The target was a phosphoesterase from the Patescibacteria group.

Target sequence: MKIAIVSDTHDNIPNFKKVIDFLNKEKVDLMLHCGDICNQETIDEAVKSFKGEIKFVRGNGDYDLHNIPEKMEIELDNKKIAFIHYPDKARELAESKNSSRVSGQEYDLVFYGHTHRPWEEKVGNPSTGSGQVCRLVNPGELAGQRYKPCFALYDTKTDKLELKILEKI

Starting minibinder: QSEEERREYYELMRAIARQLLKDIPDSDDEELKRALRYLYNNPEKFTDEEKEELKKKLLKYYGDDLPYNVQILIYLFEN

Modelled complex:
């Protein structure tokens, strides 16, 4: 299953719509938004236009938006995924242990936003025989406020992340 | 830590990153990860020619199967 991860839209409806149109064409069924949508109109447009399911978490710019949790978790194809806006909280989730899981980590992936800059860090003990770690990932920003607009695609079956740059889609 | 020791550390990290331009190691070793992290945090310390040369070498080394952190680095060089 392919999952789109986006963040920090900051009411840039044209950029968000470009991504939604691309994801609809690619038949991506799930989008995770890591926060800072900043406008209810932007949410309403996304829900109306995206053919799949979209899930949002609250960023620092989302103080007046209704029914948006600070953190969400999903489990798909034996991947346990969390997403949250803030880097420090995302790191805490990525460091979380669970001895009941083969990996020893609570999550396989944690997605976050806020910094507007794409990033990946592997968290955990790579000395295990399996090499199991949590991937701590920022998809960049849709707003284009600080950097070139981008987002991530994650394939749960291959465990591969792809960085998508808006001007190239 | 003295200012001179800090400067020497950054020069060493820059030298390691430039060694990456000469030859990419065969593995996902810590030296490669440190060099990529230095480039991620200090893109302005490299010329456009150095960035383009590294991009060509990374594309040749990985082919069509780029790790996400390599994709990020190429993105930064194009911005």
């Amino acid at each position: 299953m392919k999952i789109a991860i986006v963040s920090d839209t900051h009411d840039n409806i044209p950029n968000f719509k470009k991504v939604i149109d691309f994801l609809n064409k690619e038949k991506v069924d799930l989008m995770l938004h890591c926060g800072d949508i900043c406008n209810q109109e932007t949410i309403d447009e996304a829900v109306k236009s995206f053919k799949g399911e979209i899930k949002f978490v609250r960023g620092n710019g989302d103080y007046d938006l209704h029914n948006i949790p600070e953190k969400m978790e999903i489990e798909l194809d034996n991947k346990k995924i969390a997403f949250i806006h803030y880097p420090d909280k995302a790191r805490e989730l990525a460091e979380s242990k669970n001895s009941s899981r083969v990996s020893g980590q609570e999550y396989d992936l944690v997605f976050y936003g806020h910094t507007h800059r794409p990033w990946e860090e592997k968290v955990g003990n790579p000395s295990t025989g399996s090499g199991q770690v949590c991937r701590l990932v920022n998809p960049g920003e849709l707003a284009g406020q600080r950097y070139k607009p981008c987002f991530a695609l994650y394939d749960t079956k291959t465990d591969k992340l792809e960085l998508k740059i808006l001007e190239k889609i | 830590q003295s200012e001179e020791e800090r400067r020497e550390y950054y020069e060493l990290m820059r030298a390691i990153a430039r060694q990456l331009l000469k030859d990419i190691p065969d593995s996902d070793d810590e030296e490669l990860k440190r060099a990529l992290r230095y480039l991620y945090n200090n893109p302005e310390k490299f010329t456009d020619e150095e960035k383009e040369e590294l991009k060509k070498k990374l594309l040749k080394y990985y082919g069509d199967d780029l790790p996400y952190n390599v994709q990020i680095l190429i993105y930064l060089f194009e911005n």

All structures and outcomes here were predicted by a model rather than measured, and real binding may differ.

Y68→T with Y75→R, both in binder helix 4, left predicted binding about level with the starting design, which remained the template for further mutations. T68 hydrogen-bonded to target E120 but lost the tyrosine's reach to V137, A152 and N138, while R75 lay against target I165, near the like-charged K168. The binder shifted, and new contacts from its E8 and L12 may have offset the losses.

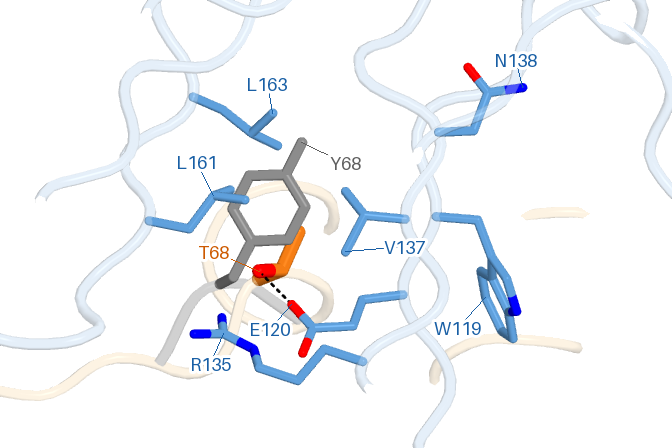
Y68→T (old side chain gray, new orange), with target residues including E120, V137 and L161 in blue. Here and below, any dashes link polar atoms that lie close in one sampled model; some don't hold up in repeat predictions, and the text doesn't count them.

Y68→N alone made a far poorer predicted binder. The tyrosine had rested on target V137, A152, L161 and L163, a nonpolar patch that probably suited a small amide badly. The variant could not be placed reliably.

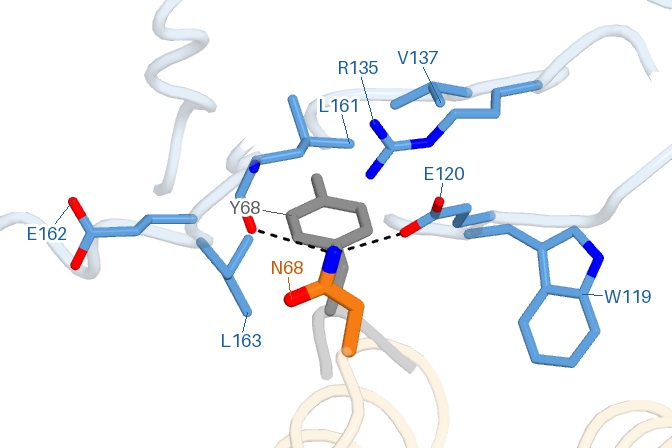
Y68→N with target E120, V137, L161 and L163.

I72→E with Y75→L, in helix 4, made little difference to predicted binding. E72 kept target P118 but lost W119, and L75 kept target L163 and I165 but lost the hydrogen bond to the K148 backbone. A shift brought binder I16 and Q19 onto target W119, perhaps compensating.

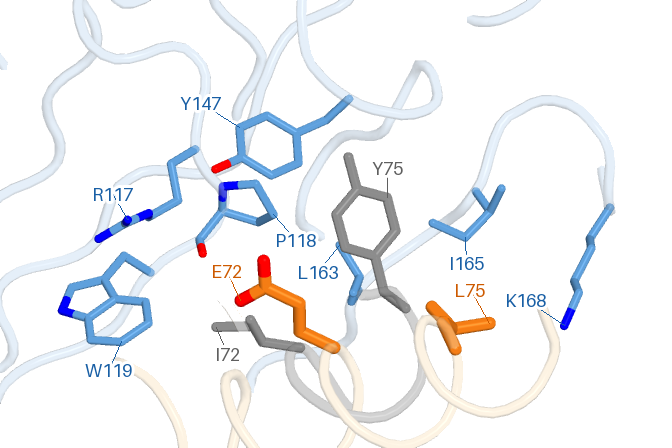
I72→E and Y75→L with target P118, W119, L163 and I165.

Q71→N, also in helix 4, gave a much poorer predicted binder, with no dependable pose. Q71 had hydrogen-bonded to the backbone of target L161 and L163. Asparagine carries the same amide on a chain one carbon shorter, so it probably could not reach that strand.

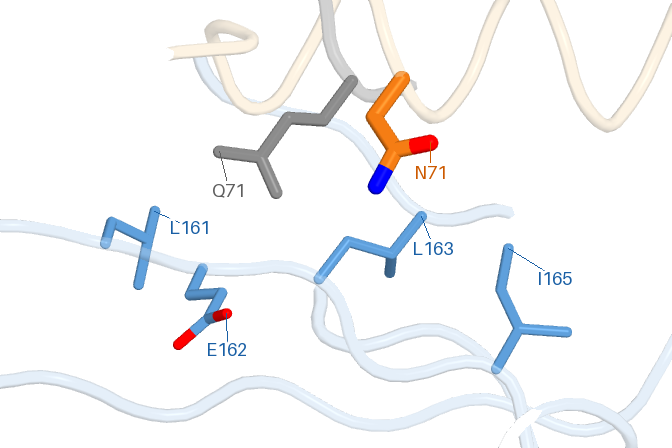
Q71→N with target L161, E162 and L163.

The variant with Y40→E, in helix 2, and Y68→A was a poorer predicted binder. E40 lost the tyrosine's hold on target R117, P118 and W119, and A68 made only a backbone hydrogen bond to target E120. The binder shifted toward using helix 1, and either missing ring could explain the decline.

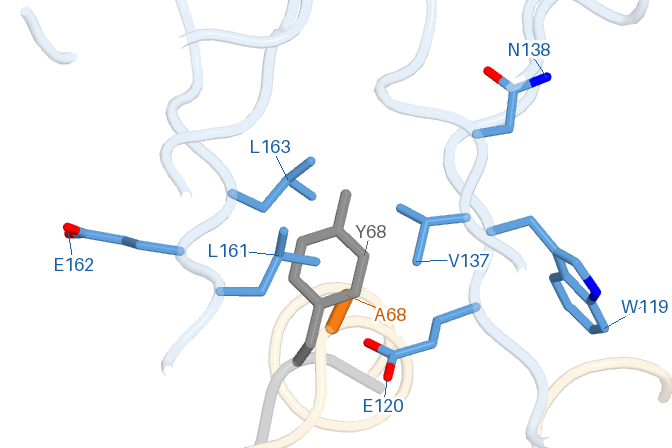
Y68→A with target E120, V137 and L161.

I72→K with Y75→K yielded a poorer predicted binder whose placement was uncertain. The original residues had together covered target P118, W119, L163 and I165. Two positive charges may have been unwelcome on a nonpolar surface bordered by target R117, K148 and K168.

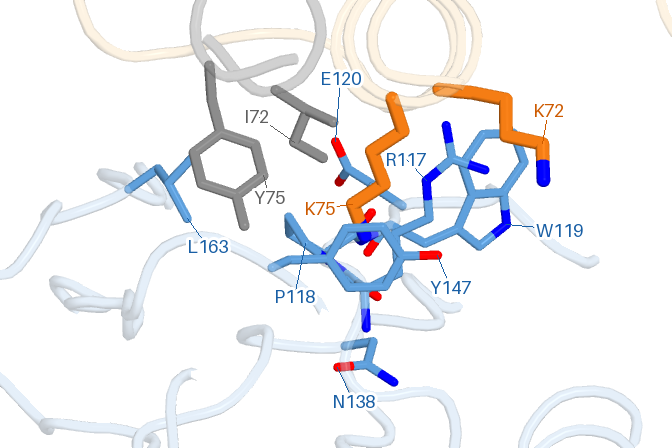
I72→K and Y75→K, laid onto the template's pose, with target P118, W119 and L163.

Y68→K produced a far poorer predicted binder. No trustworthy pose emerged, but taking the tyrosine's place would presumably have buried a charge among target V137, A152 and L161.

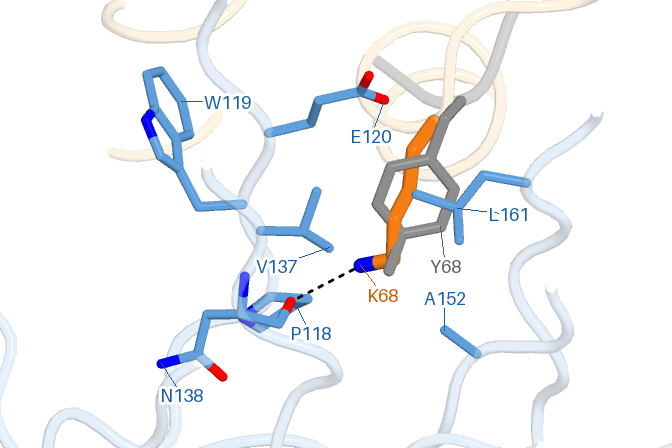
Y68→K with target E120, V137, A152 and L161.

Q71→I with I72→K was a much poorer predicted binder and could not be positioned with confidence. Isoleucine had no side-chain group to replace Q71's hydrogen bonds, and lysine put a charge where I72 had met target P118 and W119. Either may have been responsible.

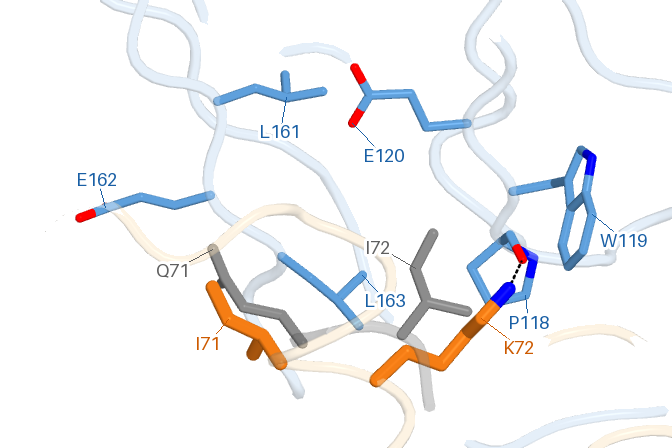
Q71→I and I72→K with target P118, W119, L161 and L163.

Y68→L made a far better predicted binder and became the template. L68 nestled against target E120, L161 and L163, with a backbone hydrogen bond to E120. The binder shifted: its Y40 left target R117 and P118, while its Y9 met target Y147 and its L12 met target R117 and W119. A compact hydrophobic side chain may have preserved the nonpolar packing while letting helix 1 settle in.

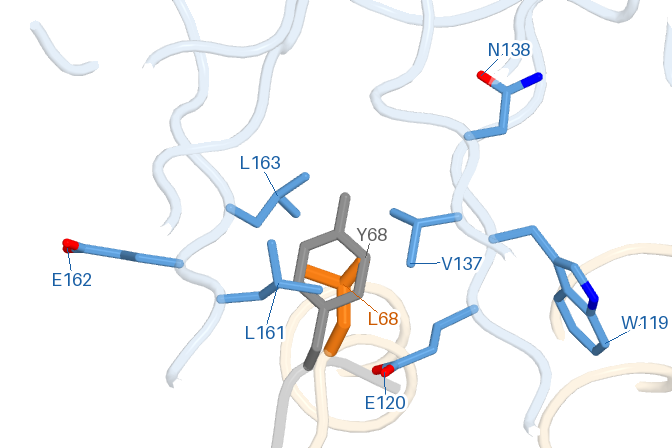
Y68→L with target E120, V137, L161 and L163.

I72→V was neither a better nor a poorer predicted binder, and the template stayed. The smaller side chain kept target P118 and traded W119 for L163, apparently an even exchange of nonpolar contacts.

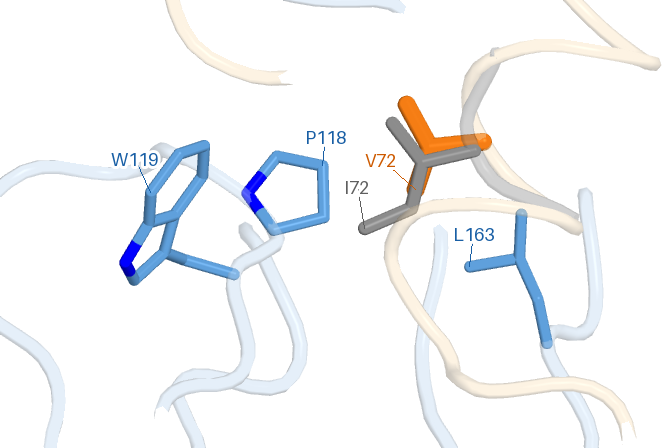
I72→V with target P118, W119 and L163.

N69→S with Y75→E, both in helix 4, gave a poorer predicted binder. N69 had touched target W119 and hydrogen-bonded to the E120 backbone, whereas serine only grazed E120. E75 formed salt bridges with target K148 and K168, but lost L163 and sat near the acidic E167. The new ion pairs seemed not to cover the combined losses.

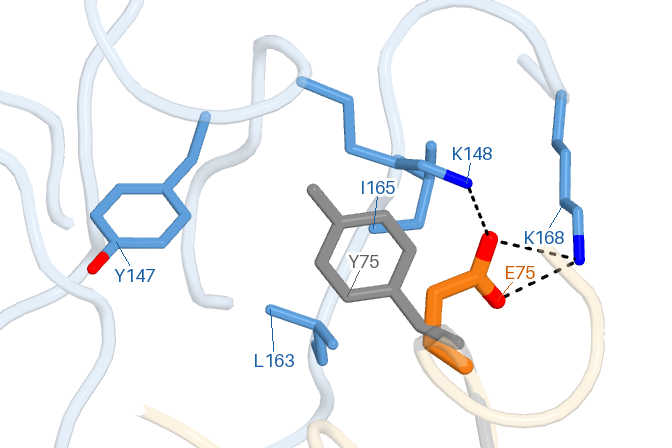
Y75→E with target K148, I165 and K168.

With L68→E and Y75→F, the design became a far poorer predicted binder, lacking a credible pose. A carboxylate beside target E120, L161 and L163 was the likelier cause, given the results with asparagine and lysine there, although removal of the Y75 hydroxyl was not tested alone.

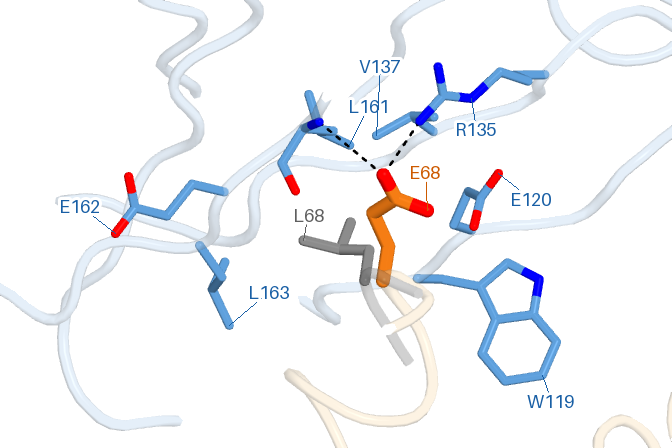
L68→E with target E120, L161 and L163.

Q19→F in helix 1, with N79→E at the C terminus, resulted in a much poorer predicted binder. Q19 had brushed target W119, but F19 found no lasting partner, and E79 lost the asparagine's hydrogen bond to target K148. The binder moved, restoring its Y40 to target R117 and giving up the Y9 and L12 contacts gained with L68, which may explain the drop.

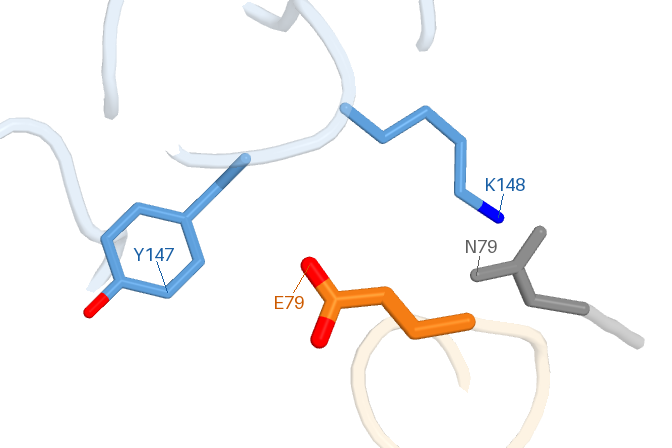
N79→E with target Y147 and K148.

D23→E in helix 1, with I72→V, gave a better predicted binder, and both mutations entered the template. D23 had made no stable contact, whereas the longer E23 lay against target K122 and hydrogen-bonded to its backbone. Binder Q19 also gained target E121, and V72 again swapped target W119 for L163. Since I72→V alone had been neutral, the gain probably came from E23, by itself or in concert with the valine.

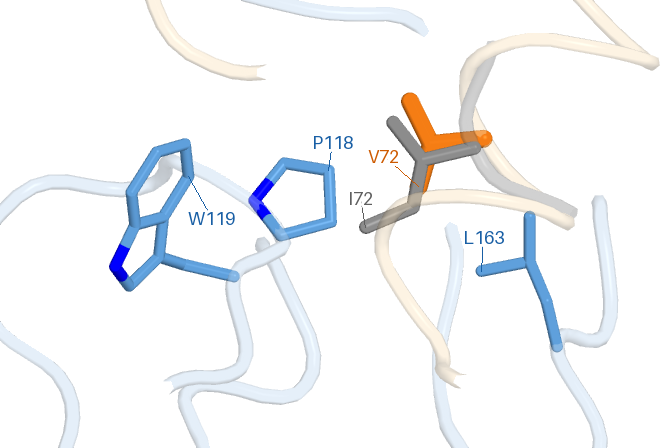
I72→V with target P118, W119 and L163.

E8→R in helix 1, with Y75→E, left predicted binding about unchanged and was not kept. R8 replaced a salt bridge to target R146 with a hydrogen bond to its backbone, and lay along R146 and Y147. E75 exchanged a hydrogen bond to target E167 for salt bridges with K148 and K168. Binder E23 meanwhile let go of target K122, so gains and losses may have cancelled.

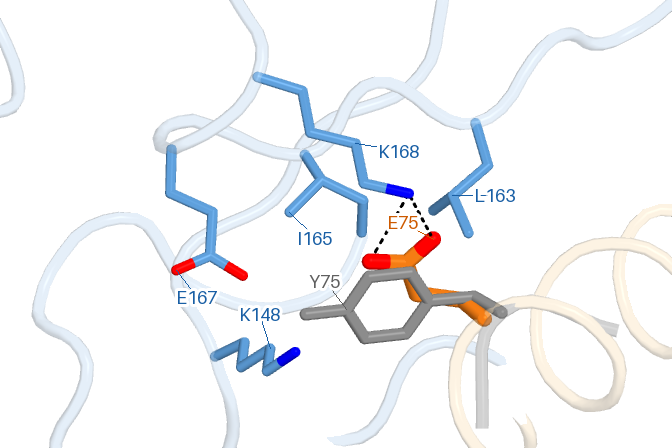
Y75→E with target K148, E167 and K168.

E23→L with P67→E, in the loop before helix 4, made a far poorer predicted binder. Leucine could not supply the hydrogen bond to target K122 and lost that contact altogether. Binder position 67 stayed marginal, skimming target K122 instead of E120, though removing proline may also have loosened the loop.

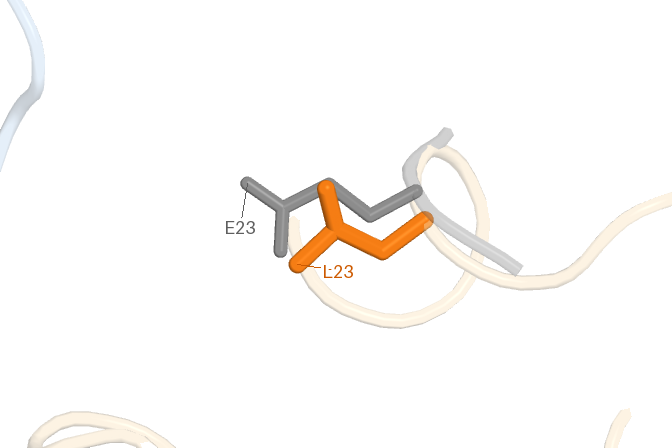
E23→L, with the old binder laid onto the new pose and no target residue near enough to draw.

The variant carrying E23→Q and N69→F was a much poorer predicted binder. Q23 lost target K122 despite matching glutamate in length, hinting that charge mattered along with reach. F69 stayed against target E120 but no longer touched W119. The two effects could not be separated.

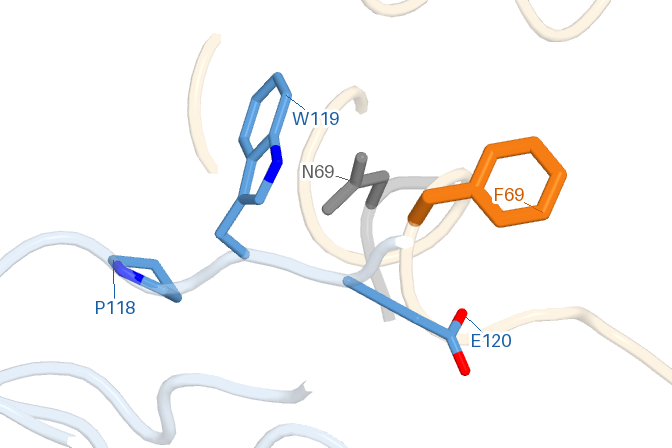
N69→F with target P118, W119 and E120.

E8→R with N69→T produced a better predicted binder and became the template. R8 again lay along target R146 and Y147, bonding to the R146 backbone. T69 lost the asparagine's hydrogen bond but, unlike serine or phenylalanine, stayed packed against both target W119 and E120. Binder I16 and Y75 regained target W119 and K148, respectively. Closer packing may explain the gain, but neither mutation was tested alone.

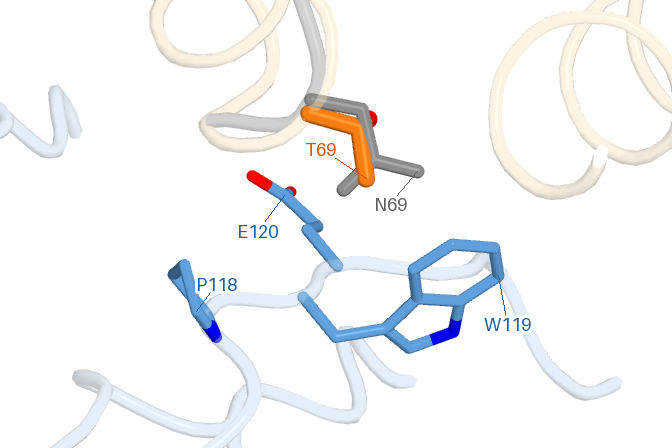
N69→T with target P118, W119 and E120.

That variant was the best overall, carrying E8→R, D23→E, Y68→L, N69→T and I72→V. It was a far better predicted binder than the starting design, and its interface was modelled with confidence.

Final sequence: QSEEERRRYYELMRAIARQLLKEIPDSDDEELKRALRYLYNNPEKFTDEEKEELKKKLLKYYGDDLPLTVQVLIYLFEN

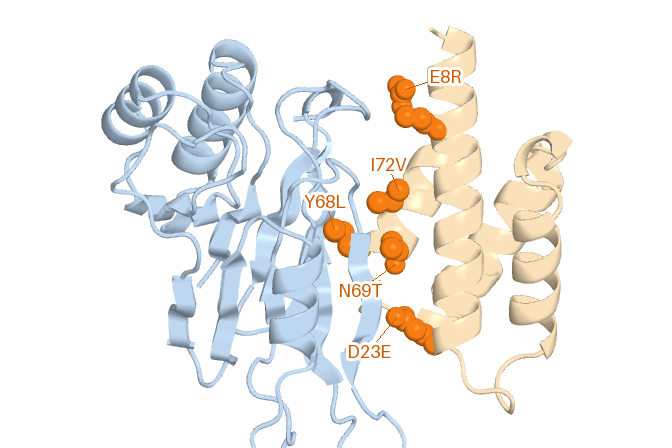
The final complex, with the target pale blue, the binder pale orange and the side chains that differ from the start as orange spheres.

The predictions favored a binder that engaged this target with both helix 4 and helix 1. In helix 4, they preferred leucine at 68, against target L163, and glutamine at 71, long enough to hydrogen-bond to the backbone of target L161 and L163. Threonine or asparagine at 69 fitted against target W119 and E120, and valine or isoleucine at 72 covered target P118. Binder position 75 was more tolerant, though the retained tyrosine combined packing against target K148, I165 and K168 with a hydrogen bond to E167. In the preceding loop, binder D64 paired with target K160.

In helix 1, the favored design laid R8 and Y9 along the target's R146–K148 loop, gathered Q19 and the nonpolar L12, A15 and I16 around target W119, and reached target K122 with glutamate at 23. The predictions argued most directly against asparagine or lysine at binder position 68 and a shortened amide at 71. On the weaker evidence of paired mutations, they also disfavored glutamate at 68, lysine at 72, serine or phenylalanine at 69, leucine or glutamine at 23, and changes that drew helix 1 off the target.